# A minibinder against a cupin type-2 domain-containing protein

The target was a cupin type-2 domain-containing protein from Alphaproteobacteria.

Target sequence: MTDHIPQYSWETIPERELRSGVVQKVFRGDDVLIGQTTLHPGMTTAPHSHPYEQIFMILKGRVTLHVGDQSFDCPAGTVVRIPPNVIHWADGPREEDGPALNMDVWTPLRPDYAEHTTYQTDRFSR

Starting binder sequence: RTIKEEIQEEYNLSDEDFREVLEVVQRLMEEEGGENPSYTKKELRAIFRRAAREFLAEKRRRQ

This is the structural model for those sequences.
């Protein structure tokens, strides 16, 4: 018998400011975490690496993504795989391009962002 | 202009050199910024310049 499956919407999922100019919403499954992030011109940057694989996407707008020593011009439609343990960061969008909408997928589930998914109170998310 | 292009031009670094500079950048950030440091463009540039200078100093010692 299938448990009830709740429906969520990015429009109503709680958001939080990760850092100046960077506002994120997160949604989790059992092994995967998804982030939808708005990147504003003038945002601060946070070069980092992590043990999770990341699929980086741009849904609207345009940014520059840095992965290791490579740089990518990332307009809407961009998809880039970021391997585990590789330094990466993004330059914020240019003022004339306005905010960008990014989507990220991480696997395995990253614990630090998963703590912001408590709004998902369904039973199957053990 | 990307920060890679800027730093490579300023310090006359090859692509291979810049890869090593990135390792220094990561170490510096781990030492100074803790788990989730955040940087303005000016601060980030300063870290890359410091990393480039440390790399070049180490490179000279090995030659």
């Amino acid at each position: 018998m299938t448990d009830h499956i709740p429906q969520y919407s990015w429009e109503t999922i709680p958001e939080r400011e990760l850092r100046s100019g960077v506002v994120q919403k997160v949604f989790r499954g059992d092994d995967v975490l998804i982030g939808q992030t708005t990147l504003h011109p003038g945002m601060t940057t946070a070069p980092h690496s992590h043990p999770y694989e990341q699929i980086f996407m741009i849904l609207k707008g345009r940014v520059t993504l840095h992965v290791g020593d490579q740089s990518f011009d990332c307009p809407a439609g961009t998809v880039v795989r970021i391997p585990p343990n590789v330094i990466h960061w993004a330059d914020g969008p240019r003022e004339e391009d306005g905010p960008a909408l990014n989507m990220d997928v991480w696997t395995p589930l990253r614990p630090d962002y998963a703590e912001h998914t408590t709004y998902q109170t369904d039973r199957f998310s053990r | 202009r990307t920060i890679k292009e800027e730093i490579q031009e300023e310090y006359n670094l090859s692509d291979e050199d810049f890869r090593e500079v990135l390792e220094v950048v990561q170490r510096l950030m781990e030492e100074e910024g803790g788990e989730n440091p955040s940087y303005t463009k000016k601060e980030l540039r300063a870290i890359f310049r410091r990393a480039a200078r440390e790399f070049l100093a180490e490179k000279r010692r090995r030659q």

All structures and binding outcomes described here were predicted computationally, and none was measured.

## Where the second and third helices meet the target

The first mutant changed binder methionine 29 to serine, and the result was a large improvement in predicted binding. Met29, in the second helix, had rested against target Pro47, whereas Ser29 formed a hydrogen bond to that proline's backbone. Binder Lys4 also gained a salt bridge to target Asp69, and binder Pro37 and Leu44 met target Ala46 and Thr45, respectively. The short side chain may have let the binder settle closer to this target loop. Ser29 was carried forward.

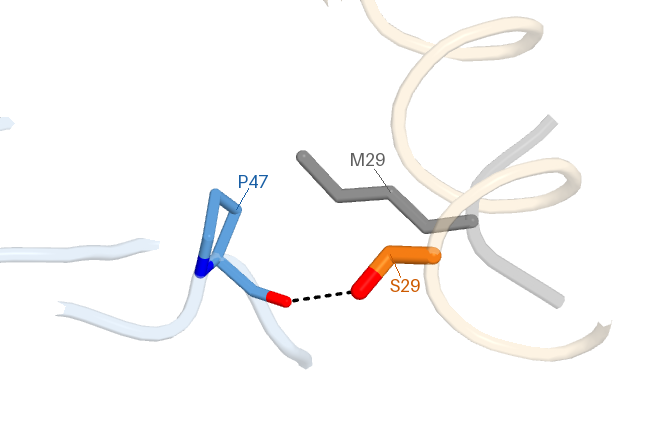
Methionine 29 to serine beside target Pro47, with the old side chain in gray, the new one in orange and the target in blue. Dashes in these pictures mark polar contacts in a single prediction; the text counts only contacts that most of the models share.

Binding was next evaluated for lysine 4 to arginine, leucine 44 to glutamate and phenylalanine 48 to asparagine, which together were predicted to hurt it severely. No reliable bound structure emerged. Lys4, in the first helix, had paired with target Asp69, while Leu44 and Phe48, in the third, had both leaned on target Trp89. Polar replacements plausibly removed that indole's hydrophobic cover, although no single substitution could be blamed.

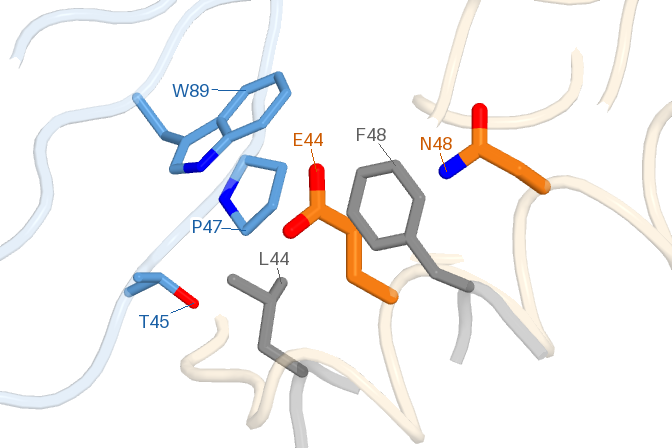
Leucine 44 to glutamate and phenylalanine 48 to asparagine, with target Thr45, Pro47 and Trp89.

## The loop between the helices

Changing serine 38 to glycine did essentially nothing to predicted binding relative to the best design so far, and it was not adopted. Ser38 had touched target Arg19 and hydrogen-bonded to target Thr44. Glycine only grazed them, and binder Pro37 lost its contact with target Ala46, so these interactions appeared to contribute little on balance.

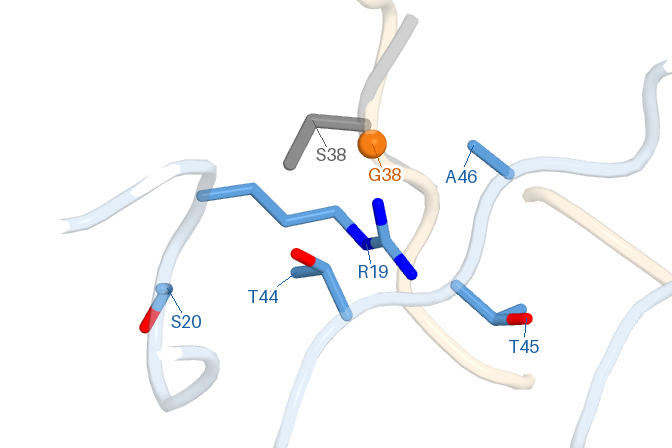
Serine 38 to glycine near target Arg19, Thr44, Thr45 and Ala46.

With asparagine 36 to glutamate, the computed affinity of the best design so far was retained. Asn36 had no persistent partner, and glutamate merely brushed target Leu18, which offered nothing to pair with its charge. Asparagine stayed.

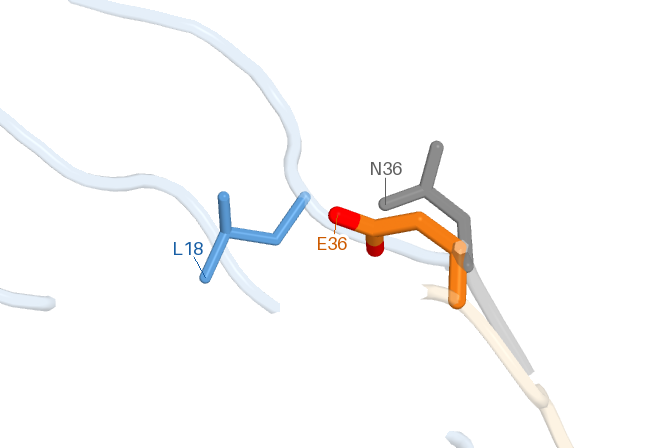
Asparagine 36 to glutamate near target Leu18.

## Around target Trp89 and Asp69

After the substitution of leucine 44 to tyrosine, modelled binding deteriorated sharply. Leucine had fitted against target Thr45, Pro47 and Trp89. Tyrosine kept the threonine and tryptophan contacts and added a hydrogen bond to Trp89, but gave up Pro47. In this setting the new bond apparently did not compensate for the altered packing, and the mutant was set aside.

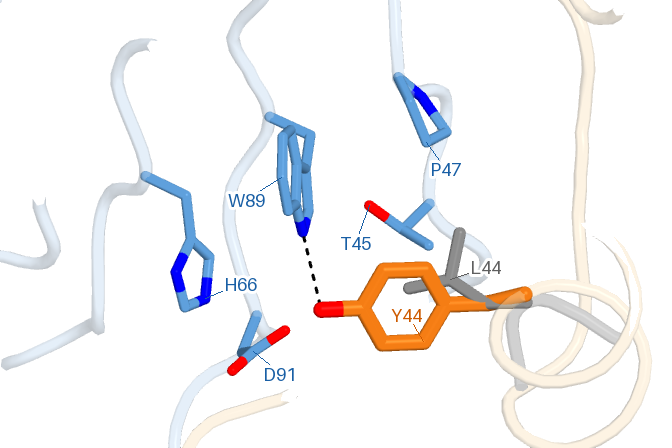
Leucine 44 to tyrosine among target Thr45, Pro47, His66, Trp89 and Asp91.

The leucine 22 to asparagine mutant, set against the best design so far, was predicted to be a far weaker binder. Leu22, in the second helix, had covered target Gly68, Asp69, Ile87 and Trp89, and the mutant could not be placed on the target with confidence. An amide is costly to bury without hydrogen-bond partners and probably suited the isoleucine and tryptophan poorly.

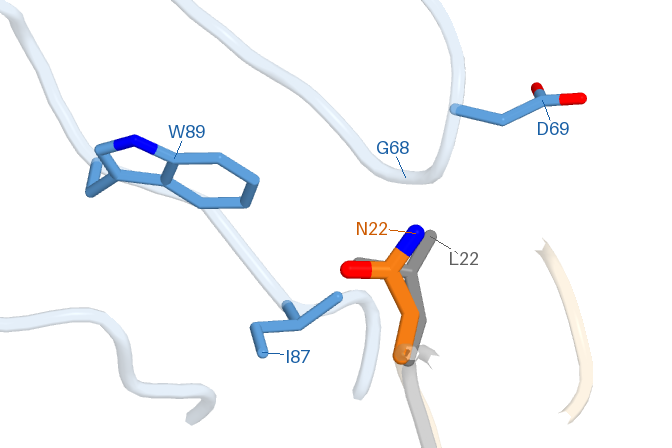
Leucine 22 to asparagine, superimposed on the earlier design's pose, with target Gly68, Asp69, Ile87 and Trp89.

For phenylalanine 18 to asparagine, the upshot was that predicted binding was largely unaffected. The ring had lain against target Asp69, while asparagine found no lasting contact. Binder Leu22 left target Gly68, and binder Lys4 exchanged its salt bridge for a hydrogen bond to target Ser71 and contact with target Trp89. Gains and losses may have cancelled, and Phe18 was kept.

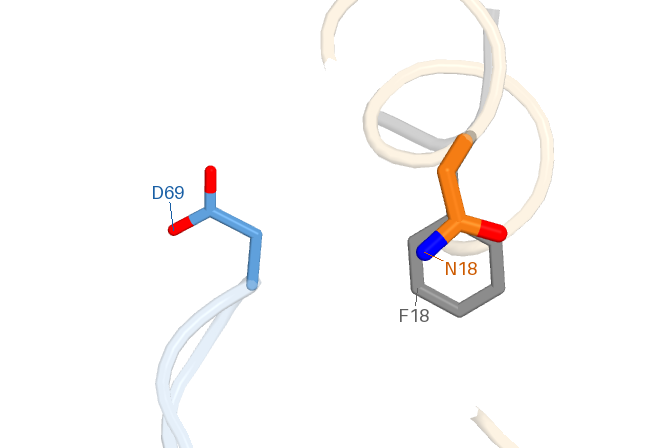
Phenylalanine 18 to asparagine beside target Asp69.

## Along the target loop from Thr44 to Ser49

Proline 37 to alanine, serine 38 to glycine and leucine 44 to tyrosine were evaluated together and helped predicted binding. Ala37 and Gly38 only skimmed the target, giving up their predecessors' firmer contacts. Nearby, however, binder Glu35 gained packing and a hydrogen bond with target His48, and a salt bridge to target Arg110. Tyr44 again lacked the contact with target Pro47, but now hydrogen-bonded to target Asp91 as well as Trp89.

Alone, Gly38 had been neutral and Tyr44 strongly unfavorable, so the effects depended on context. Replacing proline and adding glycine may have freed the loop to deliver Glu35, but Ala37 was never tested separately. All three substitutions were carried forward.

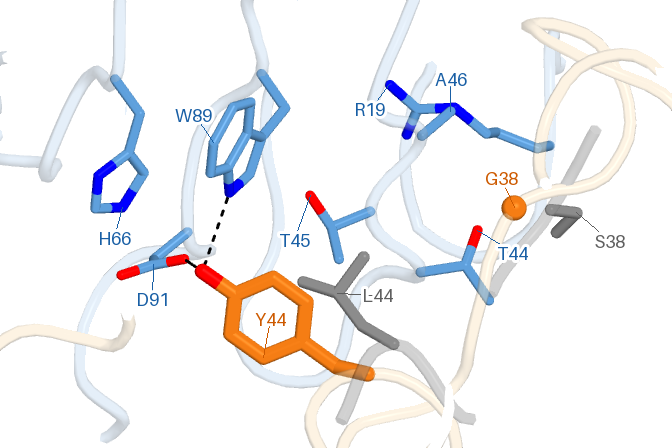
Leucine 44 to tyrosine and serine 38 to glycine, with target Arg19, Thr44, Thr45, Trp89 and Asp91.

The effect of isoleucine 7 to methionine, glutamine 26 to leucine and tyrosine 44 to histidine was to improve computed binding over the best design so far. Position 7 had no stable contact before or after. Leu26 surrendered glutamine's hydrogen bond to target Ser49 but spread across target His48, Ser49 and Ile87. His44 hydrogen-bonded to target Thr45 and Trp89 and recovered Pro47, its smaller ring seemingly combining leucine's fit with polar bonding. The contributions could not be separated, and all three substitutions were kept.

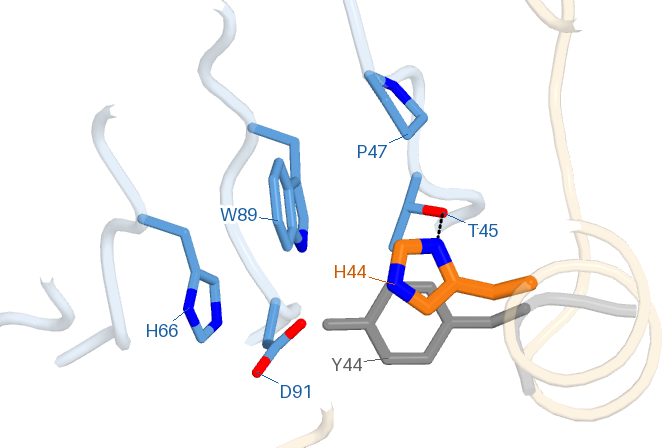
Tyrosine 44 to histidine among target Thr45, Pro47, His66, Trp89 and Asp91.

With threonine 40 to asparagine, expected affinity stayed at about the level of the best design so far. Both residues made only glancing contact with target Thr44. Binder His44 lost its packing against target Pro47 without evident penalty, suggesting that this contact alone was not decisive. Thr40 remained.

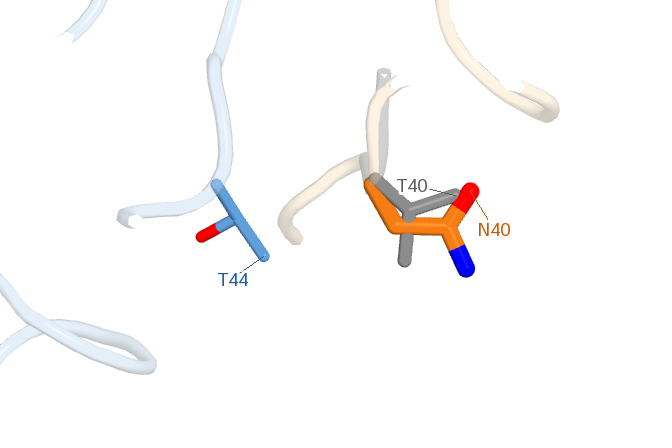
Threonine 40 to asparagine beside target Thr44.

## The face of the second helix and the adjoining loop

After isoleucine 3 to leucine, leucine 22 to phenylalanine and tyrosine 39 to glutamine, predicted binding deteriorated greatly, and no dependable complex was obtained. Ile3 had scarcely reached target Trp89, making the other changes likelier causes. Phenylalanine may have crowded target Ile87 and Trp89. Tyr39 had made a backbone-to-backbone hydrogen bond with target Thr45 and rested on target Pro47, and glutamine offered no ring to lay against that proline.

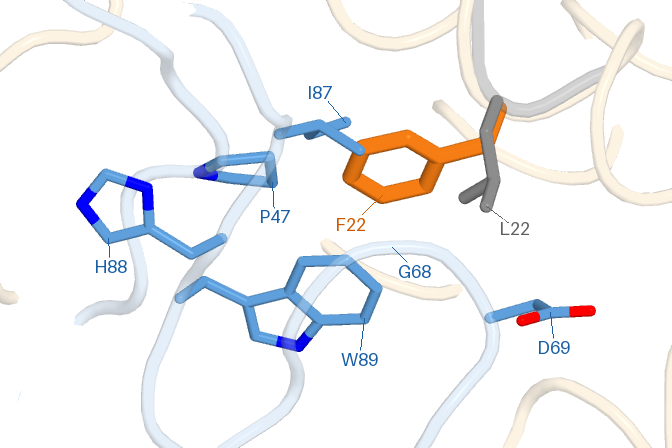
Leucine 22 to phenylalanine, superimposed on the earlier design's pose, with target Gly68, Asp69, Ile87 and Trp89.

The mutant combining phenylalanine 18 to leucine, leucine 22 to valine and glutamate 30 to asparagine was modelled as a much weaker binder than the best design so far. Val22 reached only target Ile87, while positions 18 and 30 had no consistent partners. Binder Lys4 lost its salt bridge and binder Val25 left target Ile87. New contacts, including binder Thr2 against target His66, did not make up the difference. Because position 18 had tolerated asparagine and Glu30 had been peripheral, valine's shorter reach was the most plausible explanation.

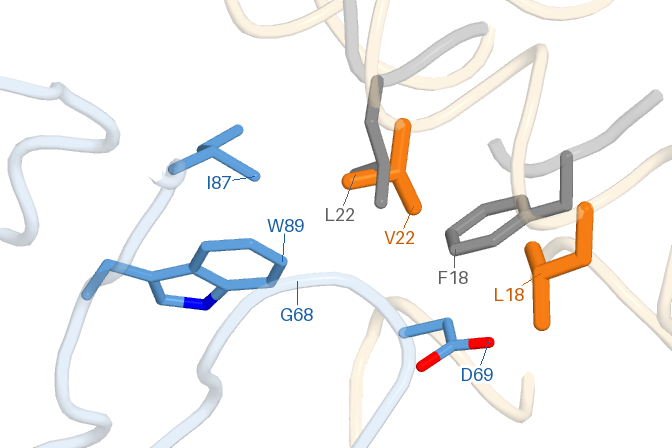
Leucine 22 to valine and phenylalanine 18 to leucine, with target Gly68, Asp69, Ile87 and Trp89.

The outcome for binder arginine 19 to asparagine, asparagine 36 to leucine and tyrosine 39 to phenylalanine was far poorer predicted binding, with no trustworthy placement on the target. Binder Arg19 had formed a salt bridge with target Asp69, which a short, neutral amide could not reproduce. Asn36 had hardly engaged the target, and phenylalanine preserved the ring at position 39. The lost charge was therefore a reasonable suspect, though effects on the loop could not be excluded.

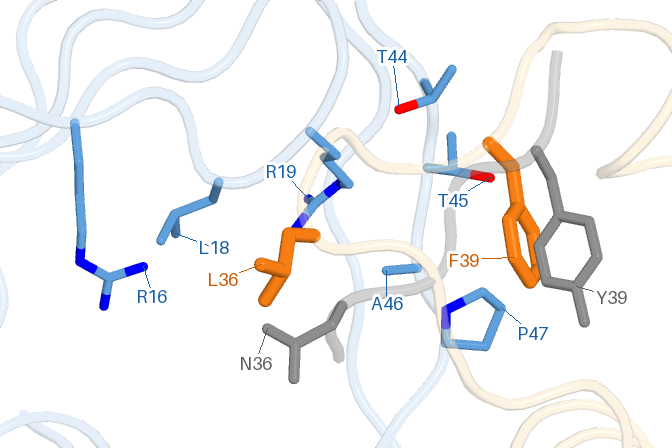
Tyrosine 39 to phenylalanine and asparagine 36 to leucine, superimposed on the earlier design's pose, with target Leu18, Arg19, Thr45 and Pro47.

Leucine 26 to alanine, serine 29 to glutamine and glutamate 35 to aspartate, evaluated together, greatly hurt computed binding. Ala26 touched only target Ile87. Gln29 lay against target Pro47 without the backbone hydrogen bond, much as methionine had. The shorter Asp35 kept the salt bridge to target Arg110 but lost the hydrogen bonds to target Arg19, His48 and Tyr113. Any of these losses could have contributed.

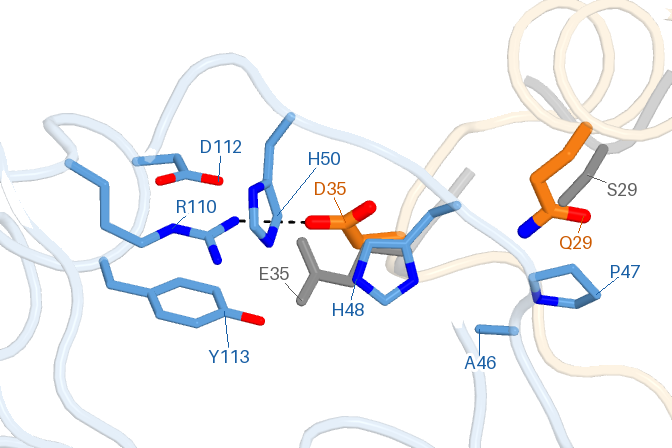
Glutamate 35 to aspartate and serine 29 to glutamine, with target Pro47, His48, Arg110, Asp112 and Tyr113.

With binder arginine 19 to asparagine, leucine 26 to tryptophan and glutamate 35 to histidine, predicted affinity fell far below that of the best design so far. The bound arrangement was too uncertain to interpret. The substitutions removed the charges that these positions had offered to target Asp69 and Arg110, and tryptophan may have been too bulky for leucine's place beside target His48, Ser49 and Ile87.

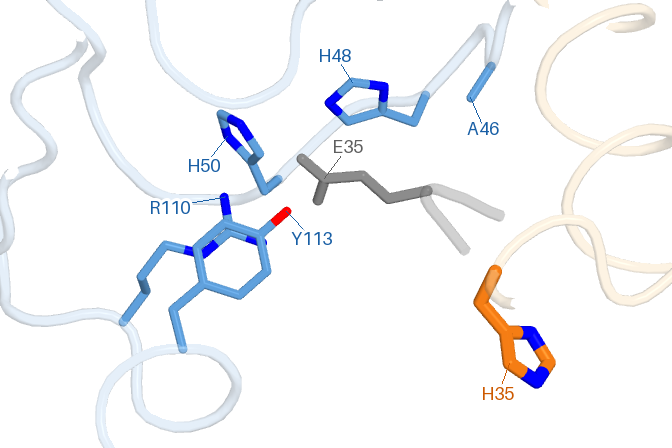
Glutamate 35 to histidine, superimposed on the earlier design's pose, with target His48, His50, Arg110 and Tyr113.

The leucine 22 to tyrosine mutant, compared with the best design so far, was expected to be a much weaker binder. The binder adopted a different pose, in which Tyr22 touched target Leu109 and hydrogen-bonded to its backbone instead of covering target Gly68, Asp69, Ile87 and Trp89. The original site presumably could not accommodate the larger, more polar side chain.

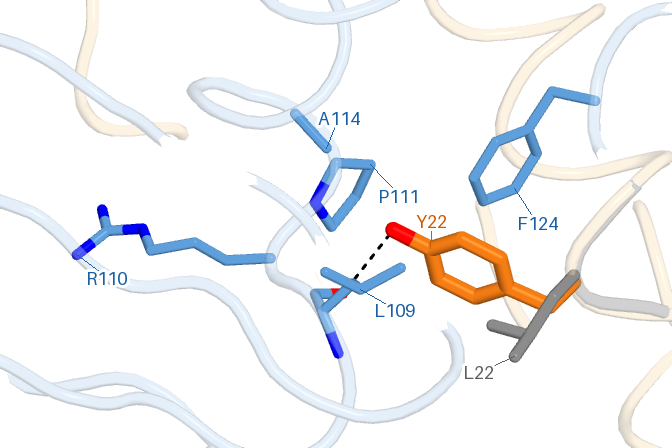
Leucine 22 to tyrosine, with the earlier binder superimposed on the new pose near target Leu109, Arg110, Pro111, Ala114 and Phe124.

## The interface as a whole

The best design overall arose from the mutant that introduced Met7, Leu26 and His44, and it inherited Ser29, Ala37 and Gly38. It had a confidently modelled interface and was predicted to bind far better than the starting design.

Final binder sequence: RTIKEEMQEEYNLSDEDFREVLEVVLRLSEEEGGENAGYTKKEHRAIFRRAAREFLAEKRRRQ

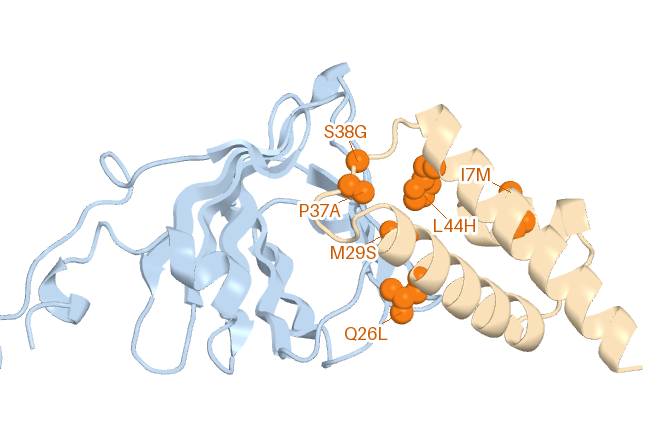
The final complex, with the target in pale blue, the binder in pale orange and the side chains that differ from the start as orange spheres.

The predictions most clearly favored leucine at binder position 22, against target Ile87 and Trp89, and a small hydrogen-bond donor, serine, at position 29 beside target Pro47. Asparagine and tyrosine at position 22 were strongly disfavored, as were combinations containing valine or phenylalanine there.

On the less direct evidence of combined substitutions, they favored Leu26 for packing, His44 and Phe48 against target Trp89, and Tyr39 along target Thr45 and Pro47. They also favored a positive Arg19 facing target Asp69, and an Ala37–Gly38 loop with Glu35 reaching target His48, Arg110 and Tyr113. Binder positions 18, 36, 38 and 40 each tolerated the single substitution tried. The changes to avoid were those that altered the fit at position 22, stripped hydrophobic cover from target Trp89, or shortened or neutralized the binder's charged side chains at positions 19 and 35.